# Refining an antibody against a bacterial dihydrolipoyllysine-residue acetyltransferase

The target is the dihydrolipoyllysine-residue acetyltransferase component of a bacterial pyruvate dehydrogenase complex, possibly just one domain of it.

Target sequence: MSNIVEVRMPKYPECWETCGNCGSGEVVIQTLLVRPGDEIGRDDTILVLETGKVALDIPSPQAGRVVGVFVDEGDLVAEGQLLLTIELA

The binder is an antibody Fv, made of heavy-chain and light-chain variable domains.

Starting design: VH: QVQLVQSGAEVKKPGASVKVSCKASGYTFTDYYIHWVRQAPGQGLEWMGYINPKDGKTKYAQNFQDRVTMTRDTSISTAYMELSRLRSDDTAVYYCARFLSPNDDDDRDYWGQGTTVTVSS VL: DIVMSQSPSSLSASVGDRVTITCKSSQSKSENIFIIFAMAWYQQKPGKSPKLLIYWGKNRASGVPDRFSGSGSGTDFTLTISSLQPEDFATYYCQQEFDGTTFGQGTKLEIK

The two are predicted to dock like this:
């Protein structure tokens, strides 16, 4: 319990917001690859985002056990949004 | 076909200003940012800033913040970059560019031909 | 702002060689995992405008041959040319577009 950290959507690249070439304007969870109770390593893919033309594999920033998952496939997501909580070893 | 055509070479004295134009054709001008990048002789690329032609909003590189003004005229699909209080180290080729849009049909960038600005006493 | 440190500054190689050019970002992947998706590589020949080779870290721009590839890990981003051709002797720049735009200082690739 004492070592639970939040995994949040990081800041998007400026070109995703400020240029005509940056996505369709929506960032959607295409695939969710983790469930509560899963053990994951650093850089394991936890979800896949769809940004229009390309799909992006999102790695875990930390190793640990997944405690909570706060998003679902098909959700629109924004920078700073809570994705999951991880219990560190 | 996408094309960016810039105004001709300029020779200026220190302390003057220069305004370079960049005329766009072959696409909807207001749908894409225009970036300005310069290159001094024998040196690398230096980003100066961008303008959103739709609303005229700009972002400038820190080194140019107090000397550069970027504008556009949507009626003639033309972007402008003005650099004031010129010094000899502003001698460079100045480029306008439309950076890549991965959401478009083609995956490439477009650059103007460059405008040589020479600042000498 | 984000600084891009590119190495080497120059490189001598022969036709057919494999070369690797590296660019380091002052902003680490551990701070933002999306920085690689704002990385690009450009080629420039004397007297010509720059030409995009690689965008979003690894995607080849239109018309760019397969021998050009990009990759990244942490703050290190690389351009690899698997078998140099005569037309590949040029100057190469990395670029970030995460916050504004910053170019690396360039790598001049010369014929040996």
């Amino acid at each position: 319990m004492s070592n639970i950290v939040e995994v949040r959507m990081p800041k998007y690249p400026e070109c995703w917001e400020t240029c005509g070439n940056c996505g369709s304007g929506e960032v959607v969870i295409q695939t969710l690859l983790v469930r509560p109770g899963d053990e994951i390593g650093r850089d394991d893919t936890i979800l896949v985002l769809e940004t229009g033309k390309v799909a992006l594999d999102i790695p875990s920033p930390q190793a640990g056990r997944v405690v909570g998952v706060f998003v679902d496939e098909g959700d629109l997501v924004a920078e700073g949004q809570l994705l999951l909580t991880i219990e560190l070893a | 076909q996408v094309q960016l055509v810039q105004s001709g070479a300029e020779v200026k004295k220190p302390g003057a200003s220069v305004k370079v134009s960049c005329k766009a054709s072959g696409y909807t001008f207001t749908d894409y940012y225009i970036h300005w990048v310069r290159q001094a002789p024998g040196q690398g690329l230096e980003w100066m800033g961008y303008i959103n032609p739709k609303d005229g909003k700009t972002k400038y590189a820190q080194n140019f913040q107090d000397r550069v003004t970027m504008t556009r005229d949507t009626s003639i699909s033309t972007a402008y970059m003005e650099l004031s209080r010129l010094r000899s180290d502003d001698t460079a080729v100045y480029y306008c560019a439309r950076f890549l849009s991965p959401n478009d049909d083609d995956d490439r960038d477009y650059w103007g031909q460059g405008t040589t600005v020479t600042v000498s006493s | 702002d984000i600084v891009m440190s590119q190495s080497p500054s120059s490189l001598s190689a022969s036709v057919g060689d494999r070369v690797t050019i590296t660019c380091k970002s002052s902003q680490s992947k551990s701070e933002n995992i999306f920085i690689i998706f704002a990385m690009a590589w450009y080629q420039q020949k004397p007297g010509k405008s720059p030409k995009l080779l690689i965008y979003w870290g690894k995607n080849r721009a239109s018309g760019v041959p397969d021998r050009f590839s990009g990759s990244g890990s942490g703050t290190d981003f690389t351009l690899t040319i698997s078998s140099l051709q005569p037309e590949d002797f040029a100057t190469y720049y990395c670029q970030q577009e995460f916050d504004g735009t910053t170019f690396g200082q360039g790598t001049k690739l010369e014929i040996k």

Residues are numbered sequentially along each chain, without an antibody numbering scheme. The site on the target includes a loop and short helical stretch from M9 to N21, together with a neighboring surface from T51 to P61. It offers hydrophobic residues such as P10, P13, W16 and I58 alongside the charged E14, E17 and K53.

All structures and binding effects here are computed estimates that would need confirming by experiment. Each round starts from the best design so far and is compared with it.

## Round 1: heavy-chain F99T and N103L

Both substitutions lie in CDR-H3. Heavy-chain F99 has no consistent contact with the target, while heavy-chain N103 rests against target G23. The predicted affinity conferred by the pair roughly equals that of the starting design, so neither is kept.

T99 only grazes target T18, C19 and G20, and L103 lies against target N21, C22, G52 and K53. Nearby heavy-chain residues also gain contact with target G20, including a backbone hydrogen bond from L100. A broader footprint alone does not guarantee a better prediction.

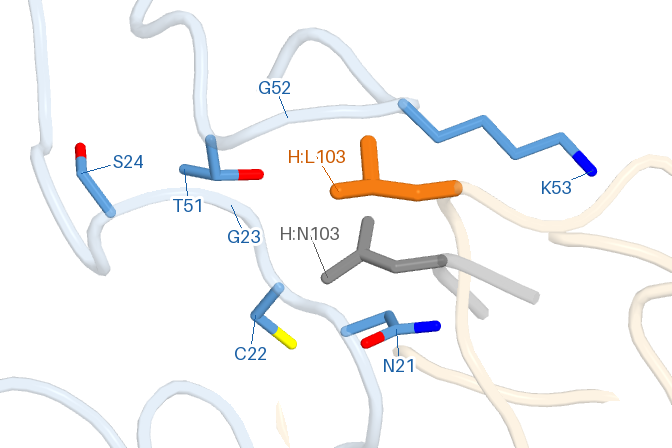
Heavy-chain N103L near target N21, C22, G23 and K53, with the old side chain in gray, the new one in orange and target residues in blue. Dashes in these pictures mark polar contacts in a single prediction; the text goes by what most predictions agree on, which may be fewer bonds.

## Round 2: light-chain F37L

Light-chain F37, in CDR-L1, sits against target L56. Once F37L is introduced, the modelled interaction persists essentially unaltered, and phenylalanine stays.

The leucine touches target W16 as well as L56. Either hydrophobic side chain appears able to cover this patch, so an aromatic ring does not seem essential at this stage.

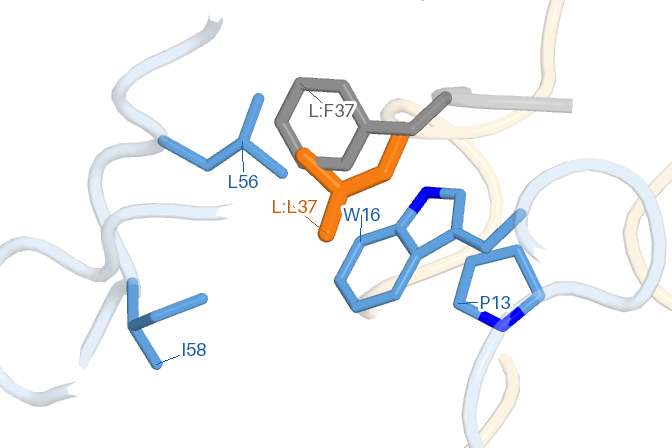
Light-chain F37L beside target P13, W16, L56 and I58.

## Round 3: heavy-chain Y33F

Heavy-chain Y33, in CDR-H1, leans on target T18 and C19, and Y33F removes its hydroxyl. Judged against the best design so far, the variant's predicted hold is neither appreciably firmer nor looser, and tyrosine is retained.

The phenylalanine contacts target E17 and T18. With a ring still meeting the same loop, the hydroxyl seems to contribute little in this design.

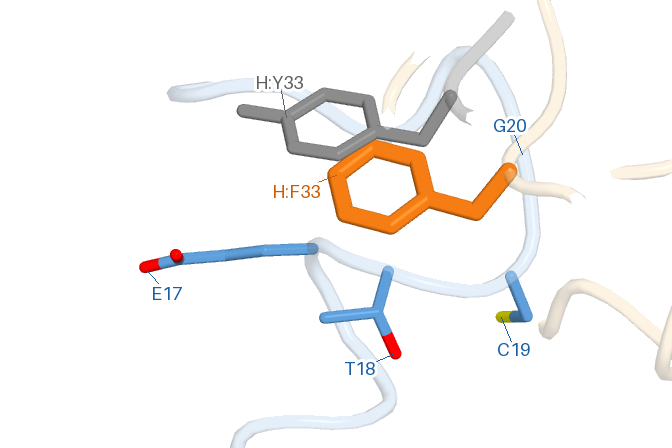
Heavy-chain Y33F with target E17, T18, C19 and G20.

## Round 4: heavy-chain N103D

This substitution puts a negative charge on CDR-H3 where heavy-chain N103 touches target G23. The computed affinity conferred by N103D about matches that of the best design so far, which remains the starting design.

The aspartate meets target C22 but forms no salt bridge with the nearby K53. Together with round 1, this suggests a position with little preference among the side chains tried.

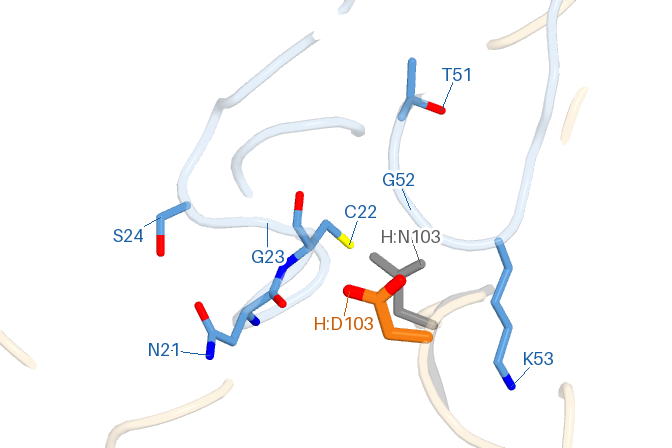
Heavy-chain N103D near target C22, G23 and K53.

## Round 5: light-chain I33F

Light-chain I33, in CDR-L1, contacts target P10 and P59. Once I33F is introduced, the predicted interaction strengthens, and the variant becomes the best design so far.

The phenylalanine keeps those prolines and also reaches target I58 and P61. Elsewhere, light-chain F37 meets target P59, light-chain Y55 meets target K53, and light-chain E97 gains a backbone hydrogen bond with target E14. Aromatic rings often sit well against prolines, and the larger side chain probably covers this nonpolar surface more fully.

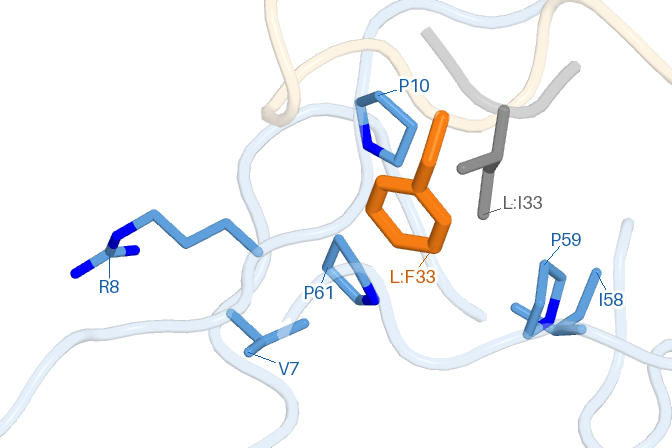
Light-chain I33F among target P10, I58, P59 and P61.

## Round 6: heavy-chain D31V

Heavy-chain D31, in CDR-H1, only brushes target C19 and N21. Compared with the best design so far, the D31V variant is expected to hold the target about as firmly, and it is set aside.

The valine makes similarly faint contact with target T18 and C19. The position is probably too peripheral for an exchange of charge for hydrophobicity to matter.

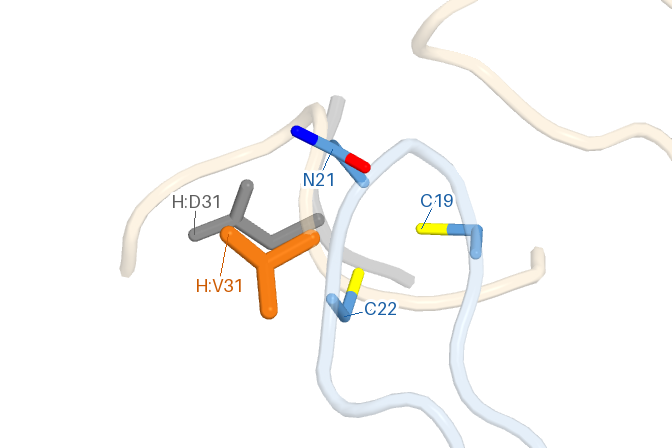
Heavy-chain D31V near target C19, N21 and C22.

## Round 7: light-chain F34L

Light-chain F34, in CDR-L1, nestles among target M9, P10, Y12, P13, W16, L49 and I58. The predicted affinity conferred by F34L exceeds that of the best design so far, so it is carried forward with light-chain I33F.

The leucine retains only target P10, Y12, P13 and I58, so the contacts alone do not explain the gain. One possibility is that a smaller, more flexible side chain fits this hydrophobic hollow with less strain.

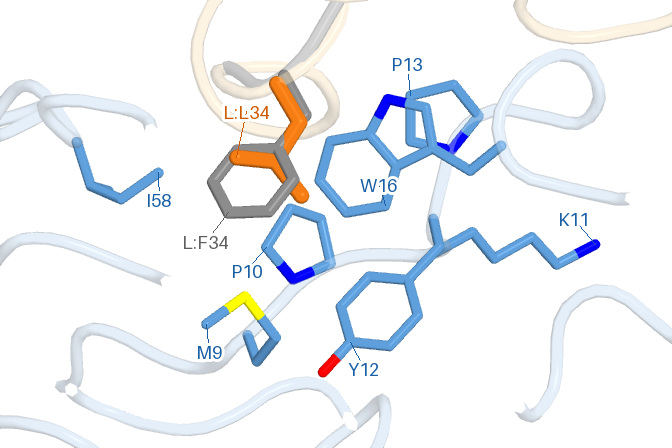
Light-chain F34L among target P10, Y12, P13, W16 and I58.

## Round 8: light-chain F98K

Light-chain F98, in CDR-L3, lies against target K11 and P13, and its backbone hydrogen-bonds to that of target E14. Once F98K is introduced, the computed interaction weakens sharply, and the substitution is discarded.

The lysine preserves the backbone bond but loses the packing, and the antibody shifts on the target. Heavy-chain Y33 and P102 lose interactions with target E17, and heavy-chain L100 leaves target K53. New contacts, including a salt bridge from heavy-chain D105 to target K53, do not compensate. The ring likely helps seat the whole antibody in a way that a flexible, charged side chain cannot.

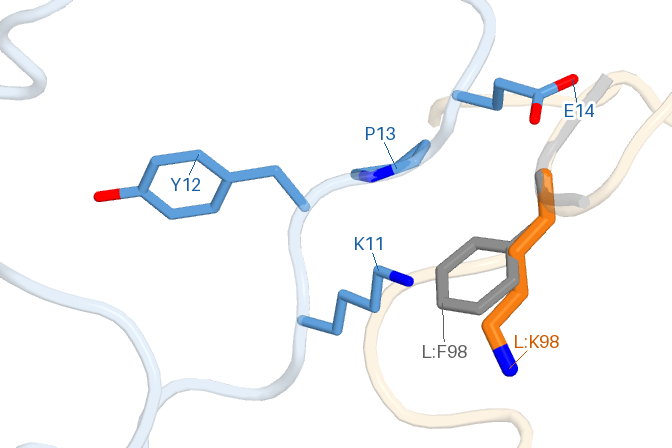
Light-chain F98K beside target K11, Y12, P13 and E14.

## Round 9: heavy-chain Y33R and light-chain E97S

In the current model, heavy-chain Y33 hydrogen-bonds to target E17 and touches C19. Light-chain E97, in CDR-L3, rests on target C15 and forms backbone hydrogen bonds with target E14 and C15. Judged against the best design so far, the double variant's predicted hold is firmer, and both substitutions are kept.

The arginine forms a salt bridge with target E17, hydrogen-bonds to the backbone of target E14 and still touches C19. The serine keeps the packing and backbone bond with target C15. Heavy-chain Y50 also engages target E14, and light-chain W56 gains contact with target T51. Adding a positive charge and removing a negative one plausibly both suit this acidic stretch, but neither substitution is tested alone, so the credit cannot be divided.

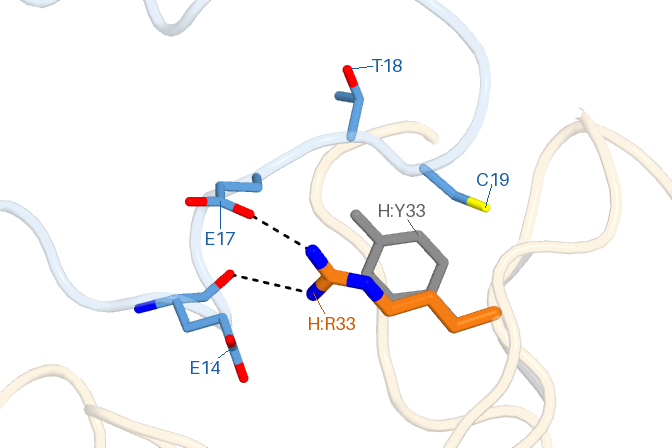
Heavy-chain Y33R with target E14, E17, T18 and C19.

## Round 10: heavy-chain Y32V

Heavy-chain Y32, in CDR-H1, makes only glancing contact with target C19. The modelled affinity conferred by Y32V is about equal to that of the best design so far, so tyrosine stays.

The valine likewise just skims target C19. Neither side chain appears to bury enough surface against the target to make a difference.

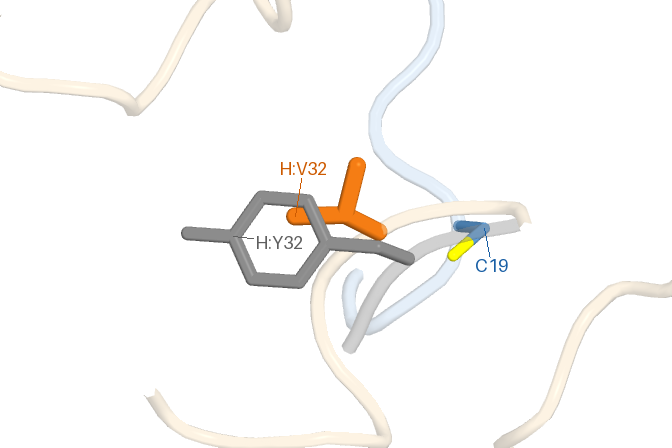
Heavy-chain Y32V near target C19.

## Round 11: light-chain D99E

Light-chain D99, in CDR-L3, places its negative charge close to that of target E14. With D99E introduced, the predicted interaction is much as before, and aspartate is retained.

The longer glutamate scarcely touches target E14. It preserves the charge and finds no new partner, which may be why so little changes.

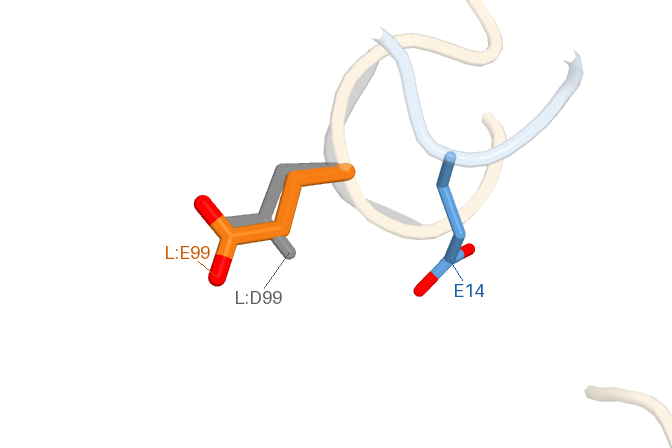
Light-chain D99E beside target E14.

## Round 12: light-chain S97Y

Light-chain S97 sits against target C15 and shares a backbone hydrogen bond with it. Judged against the best design so far, the S97Y variant's computed hold is far looser, and serine stays.

The tyrosine loses those interactions and only grazes target E14 and W16. The salt bridge from heavy-chain R33 to target E17 disappears, as does packing by heavy-chain L100 and N103, although light-chain K29 gains a salt bridge with target D43. Since both glutamate and serine allow the backbone pairing, the bulky ring probably prevents the close approach it needs.

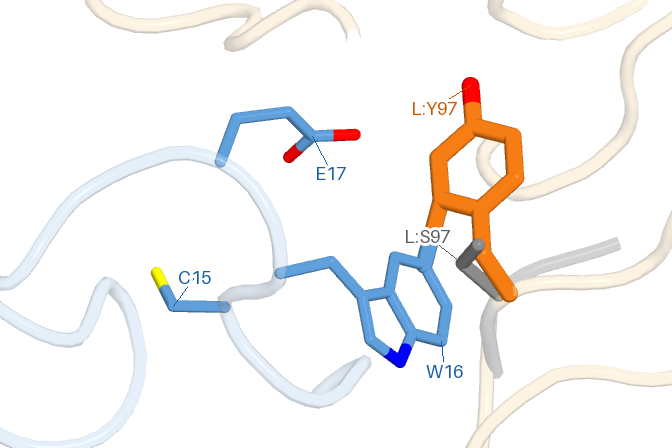
Light-chain S97Y near target C15, W16 and E17.

## Round 13: light-chain D99G

This substitution removes the side chain of light-chain D99, and with it the like charge beside target E14. The predicted affinity conferred by D99G trails far behind that of the best design so far, so it is not adopted.

The glycine hardly contacts target E14, while light-chain S97 gains a backbone hydrogen bond with that residue. These contacts do not account for the loss. Because aspartate and glutamate perform alike, glycine may make CDR-L3 too flexible where its backbone must align with the target.

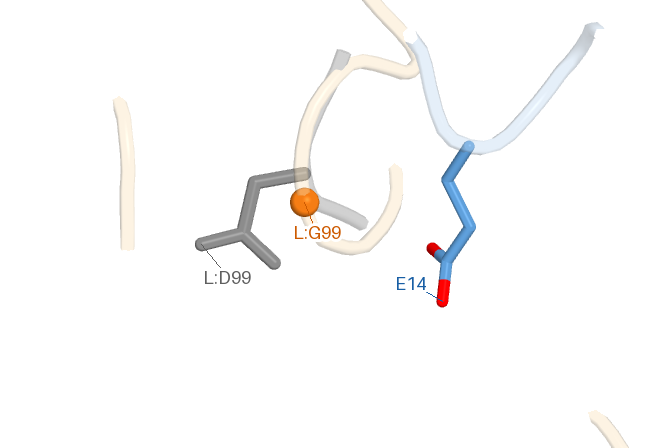
Light-chain D99G beside target E14.

## Round 14: light-chain F33I

Light-chain F33 now covers target V7, P10, I58 and P61, and F33I restores the starting residue. Once it is introduced, the modelled interaction weakens, so phenylalanine remains.

The isoleucine reaches only target P10 and P61, and neighboring light-chain L34 loses contact with target I58. This agrees with round 5 and suggests that the ring's reach still matters after the intervening substitutions.

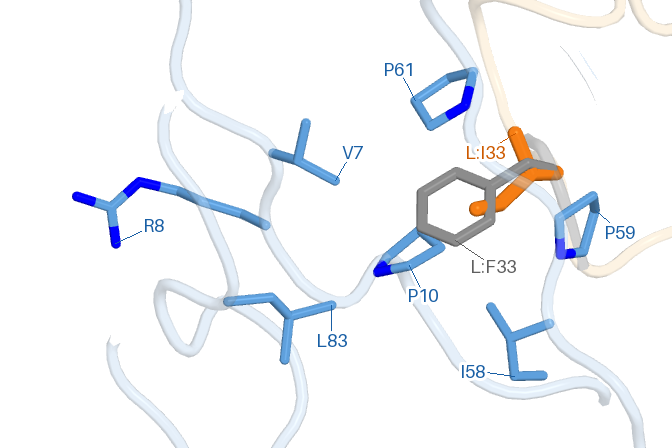
Light-chain F33I among target V7, P10, I58 and P61.

## Round 15: light-chain L34V

Light-chain L34 fits against target P10, Y12, P13 and I58. Set against the best design so far, the L34V variant's predicted hold is much looser, and leucine is kept.

The valine touches only target P10 and P13, and light-chain N32 loses its hydrogen bond to the backbone of target K11. With round 7, this points to a preferred size: phenylalanine may be too bulky, while valine seems too short to fill the hollow.

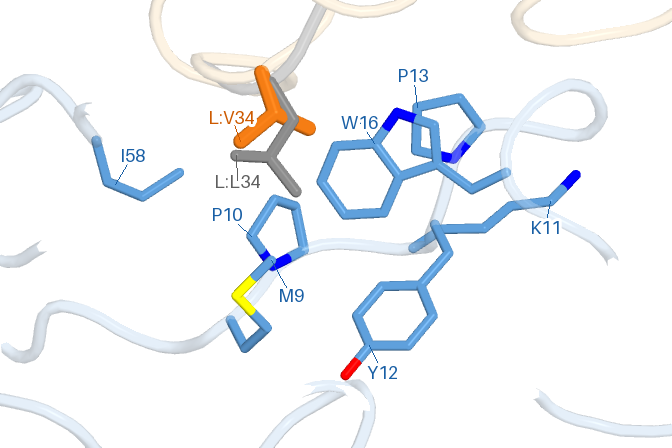
Light-chain L34V among target P10, K11, Y12, P13 and I58.

## The resulting design

The best design overall is the one from round 9, carrying heavy-chain Y33R and light-chain I33F, F34L and E97S. It is predicted to bind far better than the starting design, and its interface is modelled with confidence.

Final design: VH: QVQLVQSGAEVKKPGASVKVSCKASGYTFTDYRIHWVRQAPGQGLEWMGYINPKDGKTKYAQNFQDRVTMTRDTSISTAYMELSRLRSDDTAVYYCARFLSPNDDDDRDYWGQGTTVTVSS VL: DIVMSQSPSSLSASVGDRVTITCKSSQSKSENFLIIFAMAWYQQKPGKSPKLLIYWGKNRASGVPDRFSGSGSGTDFTLTISSLQPEDFATYYCQQSFDGTTFGQGTKLEIK

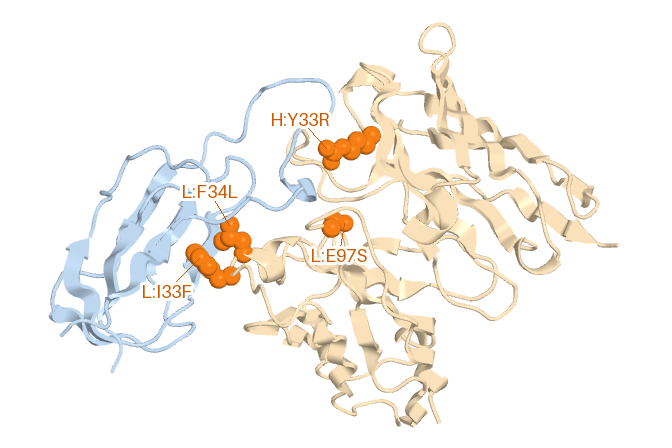
The whole final complex, with the target in pale blue, the binder in pale orange and the side chains that differ from the start as orange spheres.

## What this target wants from a binder

On the target's hydrophobic surface around P10, P13 and I58, the predictions favor closely matched shapes: an aromatic ring at light-chain 33, a medium-sized leucine at light-chain 34 and phenylalanine at light-chain 98. Light-chain F37 and W56 cover target W16 and L56, with leucine tolerated in place of F37 in the starting design.

Around target E14 and E17, they favor arginine at heavy-chain 33 together with a small, neutral serine at light-chain 97. Heavy-chain Y50 and K59 and the CDR-L3 backbone also engage target E14, while heavy-chain D107 pairs with target K53.

The substitutions tried at heavy-chain 31, 32, 99 and 103 offer little. The predictions argue against smaller branched residues at light-chain 33 and 34, a bulky ring at light-chain 97, lysine at light-chain 98 and glycine at light-chain 99, where either acidic residue is tolerated despite the nearby negative charge.